# Reading an Antibody Interface, Substitution by Substitution

The target is a DNA-binding Lrp family transcriptional regulator from Pseudochrobactrum: MKPVFLQIQCKPGTTYDVAKTLYEREIASELYSTSGEYDLLAKIYIQEGDDIGKFINDNVHDIPHIIRSLTTLTFKAF

The starting antibody Fv, with VH and VL each numbered sequentially: VH: QITLKESGPTLVKPTQTLTLTCTVSGFSLTDYIVNWIRQPPGKALEWLGVIGGTGYIRYNAAFMSRLTITKDNSKNQVVLTMNNMDPVDTATYYCARRDVGGILRGFDYWGQGTLVTVSS VL: DIQMTQSPSSLSASVGDRVTITCKASQDVFNFLAWYQQKPGKAPKLLIYDASNRFTGVPDRFSGSGYGTDFTFTISSLQPEDIATYFCQQSFSFPRTFGQGTKLEIK

Backbone model:
């Protein structure tokens, strides 16, 4: 019942296309373009008990133009 | 003006295939997700499936063996095909859209619906 | 599939009354919940999305609240034109699922 944050690095010029695909798949509850080493920050809710690594591989990593991603688990909201 | 309109036969015999067309206006099928939803008389709405702007497709597992959704962006049409119709499939069939690029998680525009009756 | 259970199934109220309808999800849907109004013979109209956000053009008397599994829809002062059936719908997981509806009548 806790969010996972995903930072996504896209091939140059493809960030909008990757974001559009993430929205169409209805994976991200919030999605932002970011500066720095990564291009997108996604807030993702994954059902408790599900395999987070498998979810990301099955639903995110088959999207064209993703170079890499970084998954940040969360434990407590303040 | 944003519109969706369902068209196709209103009477289908058991075992026949239903084909419904959703014709859209006022938005591009490359920018919006179109869903098919039905409502049996006096019952809850049932989500059937979705087709996205990039061609992404998802079906309700309960119908997926007999359900196909396709689209033609140039004709502004989304087509529902449902094989092997049965009297329990009698329902009003709707197409509805959802914004791809926004955070809105509801179906903001619906067609008027078309009642499909399945009987001998 | 996530089951959506509405309460009550039907309800009668007078013009000006505060009306409250609840929706329970069988699993956590976070705030991914919408409320619709459906008048007889018409398609549903979106009222509330993401549990609490009013859709454009929806009167202020309609509101929603909740998070997780328990959600509430409120009409603060019932109007004659509010006669309809009201549905909740979860958008967290596939298939998208709807509540069975609450039929609202005027006394």
């Amino acid at each position: 019942m806790k969010p996972v944050f995903l930072q996504i690095q896209c091939k140059p010029g493809t960030t909008y296309d990757v974001a559009k695909t993430l929205y169409e798949r209805e994976i991200a509850s919030e999605l932002y373009s970011t500066s720095g080493e990564y291009d997108l920050l996604a807030k993702i809710y994954i059902q408790e008990g599900d395999d987070i690594g498998k979810f990301i591989n099955d639903n995110v990593h088959d999207i064209p133009h993703i170079i890499r991603s970084l998954t940040t688990l969360t434990f407590k909201a303040f | 003006q944003i519109t969706l309109k369902e068209s196709g036969p209103t009477l289908v015999k058991p075992t026949q295939t239903l084909t419904l067309t959703c014709t859209v206006s006022g938005f591009s099928l490359t920018d919006y997700i179109v869903n098919w939803i039905r409502q049996p008389p006096g019952k809850a709405l049932e989500w059937l499936g979705v087709i996205g702007g990039t061609g992404y497709i998802r079906y309700n597992a309960a119908f997926m063996s007999r359900l196909t959704i396709t689209k033609d962006n140039s004709k502004n049409q989304v087509v529902l095909t449902m094989n092997n119709m049965d009297p329990v499939d009698t329902a009003t069939y709707y197409c509805a859209r959802r914004d791809v690029g926004g955070i809105l998680r509801g179906f903001d525009y619906w067609g008027q619906g078309t009642l499909v009756t399945v009987s001998s | 599939d996530i089951q959506m259970t509405q309460s009550p199934s039907s309800l009668s109220a007078s013009v000006g009354d505060r009306v409250t309808i609840t929706c329970k999800a069988s699993q956590d849907v976070f705030n991914f919940l919408a409320w619709y109004q459906q008048k007889p013979g018409k398609a549903p109209k979106l009222l509330i999305y993401d549990a609490s956000n009013r859709f454009t053009g929806v009167p202020d008397r309609f509101s929603g609240s909740g998070y997780g599994t328990d959600f509430t829809f409120t009409i603060s002062s019932l109007q004659p034109e509010d006669i309809a059936t009201y549905f909740c719908q979860q958008s967290f997981s596939f298939p998208r699922t709807f509540g069975q509806g609450t039929k609202l009548e005027i006394k």

Every structure and outcome here is a computed prediction, and none has been measured.

## 1. VH G52W and V100I

Problem: VH Gly52 in CDR-H2 grazes target Glu24, and VH Val100 in CDR-H3 grazes target Tyr23 and Glu24. Does the G52W, V100I variant retain less predicted affinity than the starting design?

Solution: Yes, far less. No reliable pose emerges. Tryptophan may overcrowd the glycine's site, though either substitution could be responsible.

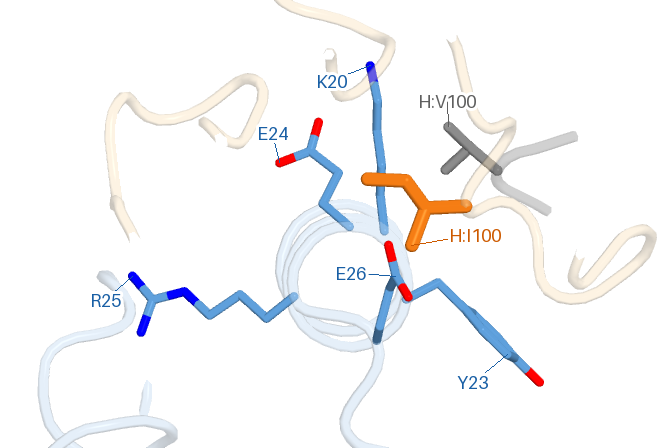
VH V100I near target Tyr23 and Glu24, with the old side chain gray, the new one orange and target residues blue. Dashes in these pictures mark polar contacts in a single prediction; some don't hold up in repeat predictions, and the text doesn't count them.

## 2. VH G52W and G101W

Problem: VH Gly101 in CDR-H3 only brushes target Tyr23. Would you expect G101W, paired with G52W beside target Glu24, to loosen the binder's hold?

Solution: Yes, the predicted hold loosens greatly. The pose is again uncertain. Suspicion falls on the shared G52W, although both glycines may allow loop shapes that tryptophan resists.

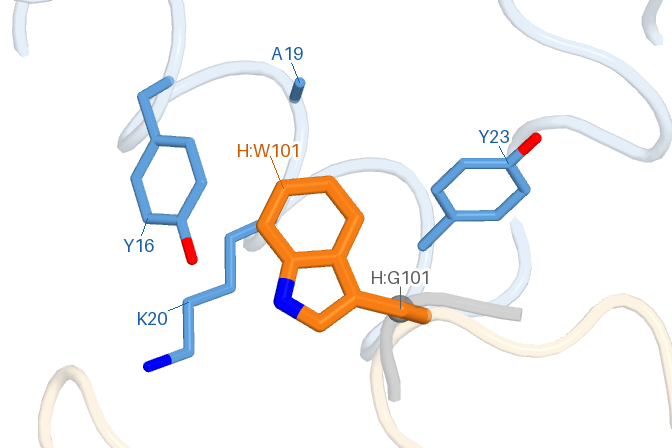
VH G101W with target Tyr16, Ala19, Lys20 and Tyr23.

## 3. VL S91T and F92I

Problem: In CDR-L3, VL Ser91 skims target Glu26 and VL Phe92 rests against target Tyr45. How do S91T and F92I alter recognition?

Solution: Predicted recognition improves, making this the current lead. VL Ile92 keeps the Tyr45 contact, while VL Thr91 has no lasting partner. VH Arg98 gains packing and a hydrogen bond with target Tyr23, and VH Ile103 reaches target Ala28. The branched side chains may help indirectly by settling CDR-H3.

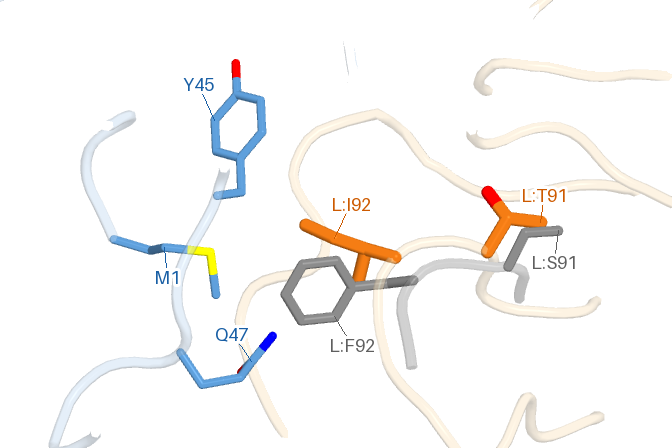
VL S91T and F92I with target Met1, Tyr45 and Gln47.

## 4. VH G52R and G55L

Problem: In CDR-H2, VH Gly52 grazes target Glu24 and VH Gly55 makes no consistent contact. Before we order G52R with G55L, do they hurt binding?

Solution: Yes, predicted binding suffers badly, with no dependable pose. Arginine could in principle pair with the glutamate, but this loop may lack the room.

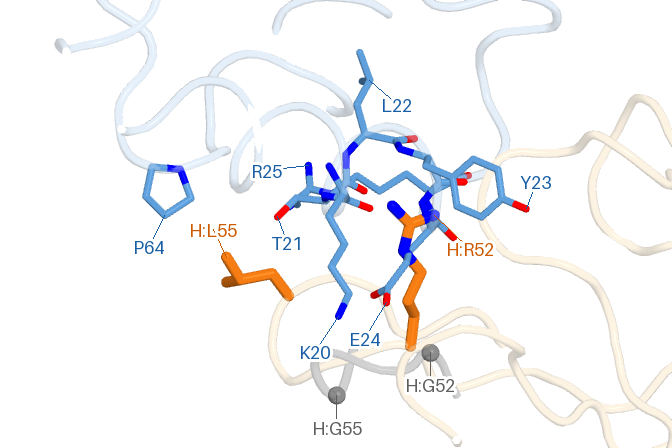
VH G52R and G55L, laid onto the earlier pose, with target Tyr23, Glu24 and Arg25.

## 5. VH T54A and I103L

Problem: VH Thr54 touches target Lys20 and hydrogen-bonds to Glu24, while VH Ile103 packs against target Tyr23, Glu26 and Ala28. Does the T54A, I103L variant retain less affinity than the current lead?

Solution: Yes, it is predicted to retain less. VH Ala54, lacking a hydroxyl, keeps only a backbone bond to Glu24, and VH Leu103 merely grazes target Ser29. Lost hydrogen bonding and poorer packing probably both contribute.

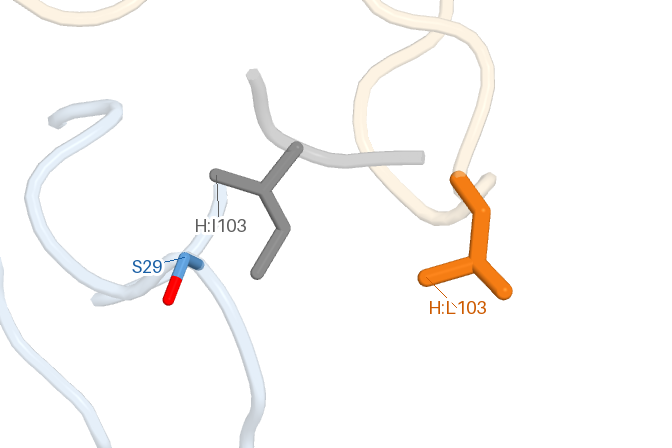
VH I103L with target Ser29, the old binder laid onto the new pose.

## 6. VH R98K and VL S93H

Problem: VH Arg98 hydrogen-bonds to target Tyr23 and forms a salt bridge with Glu26. VL Ser93 hardly reaches target Gln47. Would you expect R98K and S93H to loosen the hold?

Solution: No, the modelled hold tightens, and both carry forward. VH Lys98 loses the salt bridge but keeps the Tyr23 bond, and VL His93 packs against Gln47. VH Arg58 and Gly102 add hydrogen bonds to target Arg25 and Tyr23, respectively. Broader contact may outweigh the lost charge pair.

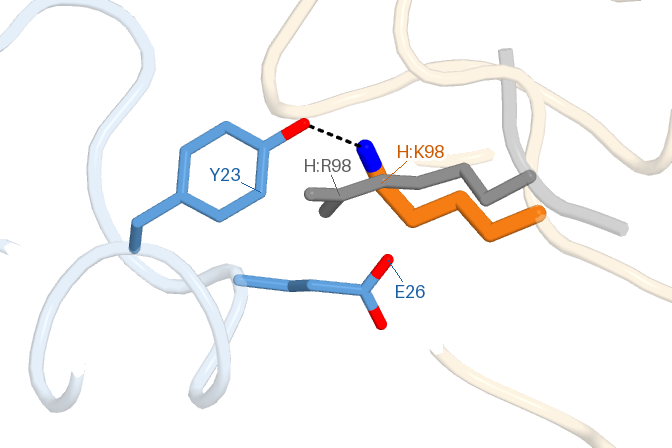
VH R98K with target Tyr23 and Glu26.

## 7. VH G53L and VL H93A

Problem: The VH Gly53 backbone bonds to target Glu24, and VL His93 leans on target Gln47. How do G53L and H93A alter recognition?

Solution: Predicted recognition worsens. VH Leu53 adds packing against Glu24, but the pose shifts, VL Ala93 meets target Met1 instead, and VH Thr30 and Thr54 lose target Lys20. Removing the histidine ring may unseat the binder.

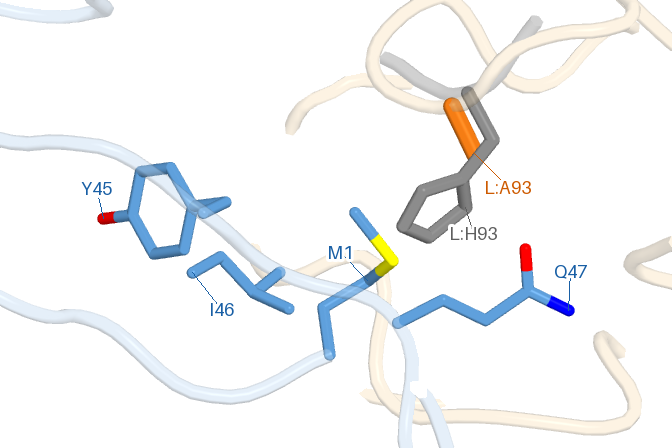
VL H93A with target Met1, Tyr45 and Gln47.

## 8. VH G53L and VL F30H

Problem: VH Gly53 offers target Glu24 only its backbone, while VL Phe30 in CDR-L1 covers target Met1 and Tyr45. Before G53L and F30H go on the order sheet, do they hurt binding?

Solution: No, predicted binding improves greatly, and this becomes the current lead. VH Leu53 keeps the backbone bond and packs against target Lys20 and Tyr23, while VL His30 preserves both ring contacts. Leucine plausibly buries more surface, but variant 7 shows that it does not guarantee a gain.

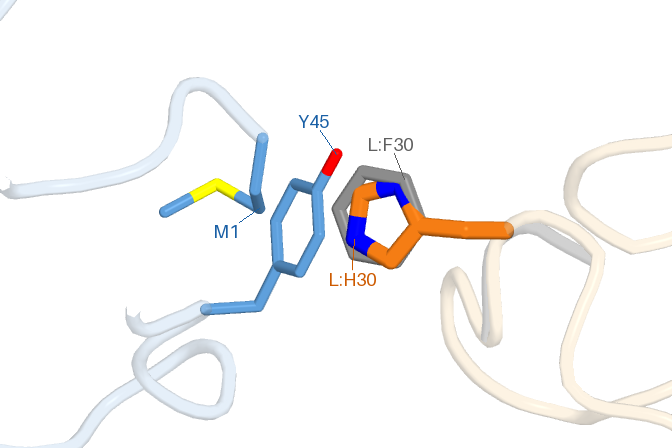
VL F30H with target Met1 and Tyr45.

## 9. VL H30L and R96L

Problem: VL His30 contacts target Met1 and Tyr45, and VL Arg96 in CDR-L3 forms a salt bridge with target Glu26. Does the H30L, R96L variant retain less affinity?

Solution: Yes, far less by prediction. VL Leu30 keeps both contacts, but VL Leu96 has no stable partner. Leaving Glu26 without its countercharge is the likelier cost.

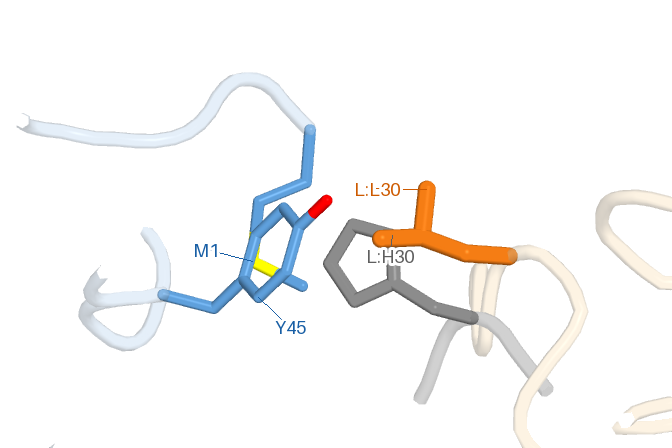
VL H30L with target Met1 and Tyr45.

## 10. VH L53Q and VL F32T

Problem: VH Leu53 lies against target Lys20 and Tyr23, and VL Phe32 in CDR-L1 against target Ser29 and Tyr45. Would you expect L53Q and F32T to loosen the hold?

Solution: Yes, the computed hold loosens sharply. VH Gln53 preserves leucine's contacts, whereas VL Thr32 loses both partners. Threonine is probably too short to replace the ring.

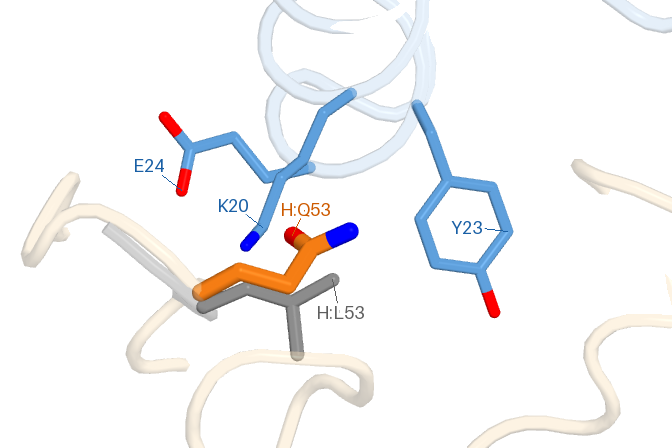
VH L53Q with target Lys20, Tyr23 and Glu24.

## 11. VH K98R and VL Q27H

Problem: VH Lys98 bonds to target Tyr23, while VL Gln27 in CDR-L1 bonds to target Gln47 and touches Glu48. How do K98R and Q27H alter recognition?

Solution: Predicted recognition becomes much worse. VH Arg98 trades the Tyr23 bond for a salt bridge with target Glu26, and VL His27 disengages. The bridge apparently cannot repay the lost hydrogen bonds.

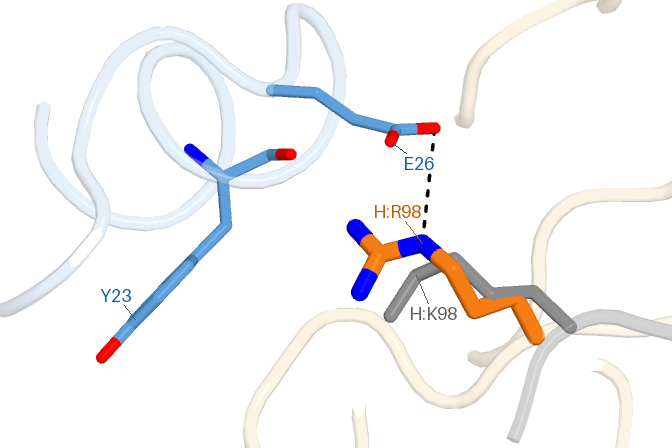
VH K98R with target Tyr23 and Glu26.

## 12. VH L104Y and VL D28W

Problem: VH Leu104 in CDR-H3 nestles against target Glu26, Ala28 and Ser29. VL Asp28 hydrogen-bonds to the target's Met1 backbone. Before we order L104Y with D28W, do they hurt binding?

Solution: Yes, predicted binding suffers heavily. VH Tyr104 retains only Ser29, and VL Trp28 just brushes target Met1 and Glu48. The larger rings seem to fit less closely.

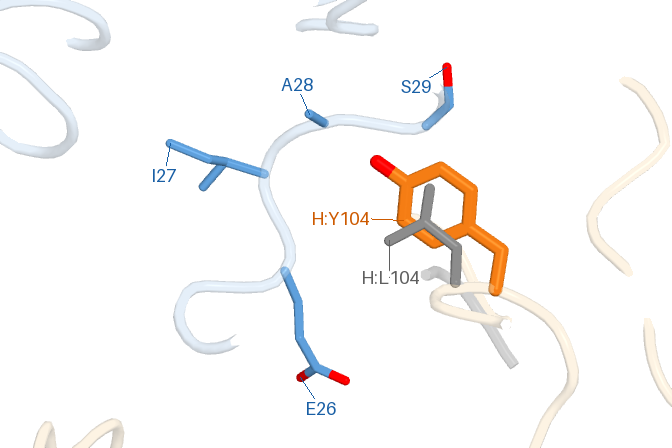
VH L104Y with target Glu26, Ala28 and Ser29.

## 13. VH G55K and VL D28R

Problem: VH Gly55 skims target Glu24, and VL Asp28 bonds to target Met1. Does the G55K, D28R variant retain less affinity?

Solution: Yes, its expected affinity is far lower. VH Lys55 finds no regular partner, VL Arg28 exchanges the Met1 bond for packing against target Glu48, and VH Lys98 loses its bond to target Tyr23. Neither added charge forms a salt bridge, so the losses probably go largely uncompensated.

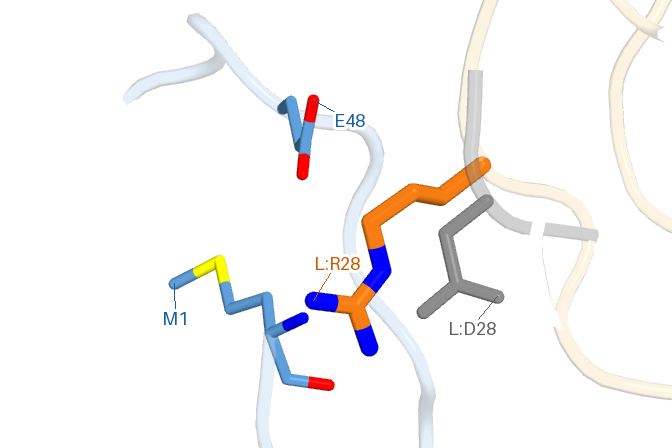
VL D28R with target Met1 and Glu48.

## 14. VH L104I and VL H93A

Problem: VH Leu104 contacts target Glu26, Ala28 and Ser29, and VL His93 contacts target Gln47. Would you expect L104I and H93A to loosen the hold?

Solution: Yes, the predicted hold loosens greatly. VL Ala93 still reaches Gln47, but VH Ile104 loses its contacts and the pose shifts. Branching nearer the backbone may spoil the fit, although H93A also accompanies the shift in variant 7.

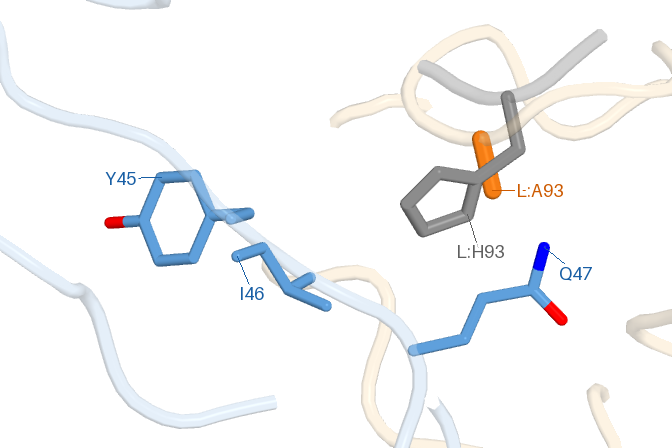
VL H93A with target Tyr45, Ile46 and Gln47.

## 15. VH G102L and L104Y

Problem: VH Gly102 grazes target Tyr23, and VH Leu104 covers target Glu26, Ala28 and Ser29. How do G102L and L104Y alter recognition?

Solution: Modelled recognition worsens sharply. VH Leu102 makes no sustained contact, VH Tyr104 scarcely reaches Glu26, and hydrogen bonds to target Tyr23 and Gln47 disappear. Extra bulk may distort CDR-H3.

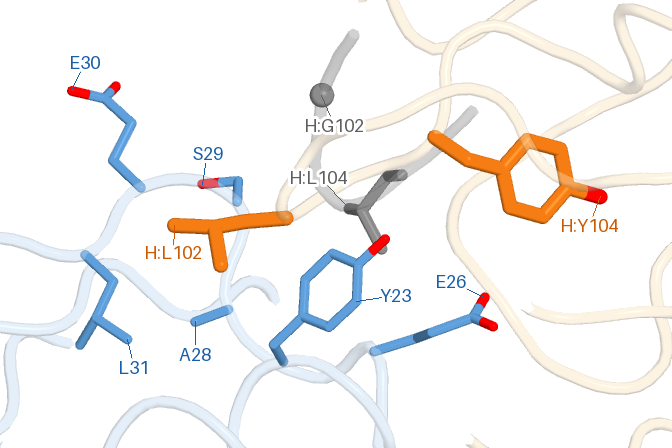
VH G102L and L104Y with target Tyr23, Glu26, Ala28 and Ser29.

## 16. VH T54S and I103N

Problem: VH Thr54 packs against target Lys20 and Glu24, and VH Ile103 against target Tyr23, Ala28, Glu30 and Leu31. Before we order T54S with I103N, do they hurt binding?

Solution: Yes, predicted binding suffers. VH Ser54 keeps threonine's hydrogen bonds to Glu24 but loses its packing. VH Asn103 bonds to the Ala28 backbone yet packs only against Tyr23. As in variant 5, both sites seem to favor the original branched shapes.

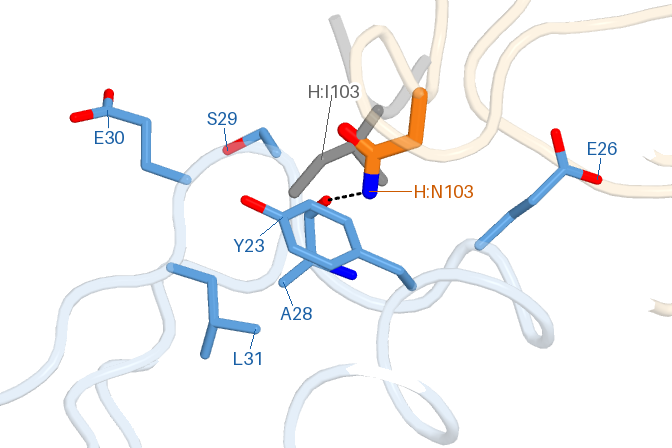
VH I103N with target Tyr23, Ala28, Glu30 and Leu31.

## 17. VH G52N and Y56E

Problem: VH Gly52 brushes target Glu24, and VH Tyr56 lies across target Glu24 and Arg25. Does the G52N, Y56E variant retain less affinity?

Solution: Yes, far less is predicted, and no trustworthy pose explains why. Asparagine may crowd the loop, or the new glutamate may repel Glu24.

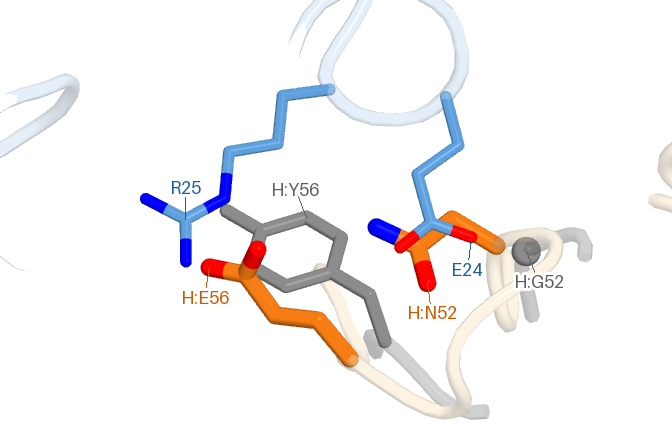
VH G52N and Y56E, laid onto the earlier pose, with target Glu24 and Arg25.

## What the predictions favor

The best design is variant 8, predicted to bind far better than the start. It carries VH G53L and R98K with VL F30H, S91T, F92I and S93H.

Its sequence: VH: QITLKESGPTLVKPTQTLTLTCTVSGFSLTDYIVNWIRQPPGKALEWLGVIGLTGYIRYNAAFMSRLTITKDNSKNQVVLTMNNMDPVDTATYYCARKDVGGILRGFDYWGQGTLVTVSS VL: DIQMTQSPSSLSASVGDRVTITCKASQDVHNFLAWYQQKPGKAPKLLIYDASNRFTGVPDRFSGSGYGTDFTFTISSLQPEDIATYFCQQTIHFPRTFGQGTKLEIK

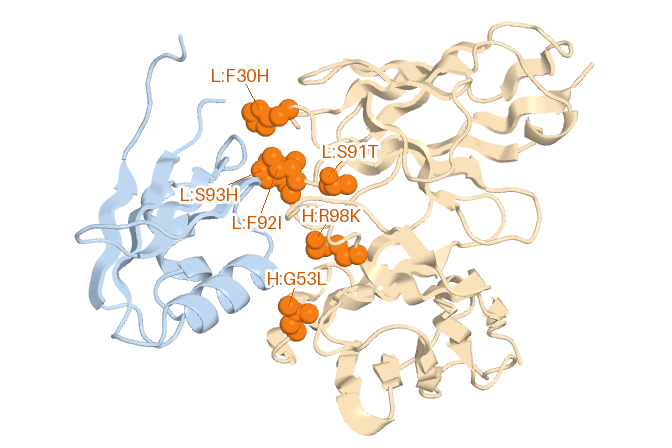
The final complex, with the target pale blue, the binder pale orange and substituted side chains as orange spheres.

Because substitutions come in pairs, individual preferences remain inferences. Against the target helix from Lys20 to Arg25, the predictions favor packing combined with hydrogen bonds, supplied by VH Leu53, Thr54, Tyr56 and Lys98. Around target Glu26 to Leu31, they favor a positive charge at VL 96 and the particular aliphatic shapes of VH Ile103 and Leu104. Near target Met1, Tyr45 and Gln47, they favor rings at VL 30, 32 and 93, a hydrophobic residue at VL 92, and hydrogen-bonding partners at VL 27 and 28.

They disfavor replacing VH Gly52, since every such variant loses a reliable pose. Designs also fare poorly with bulk at VH 55, 101 or 102, tyrosine at VH 104, alanine at VL 93, or a salt bridge gained at the expense of the hydrogen bond to target Tyr23.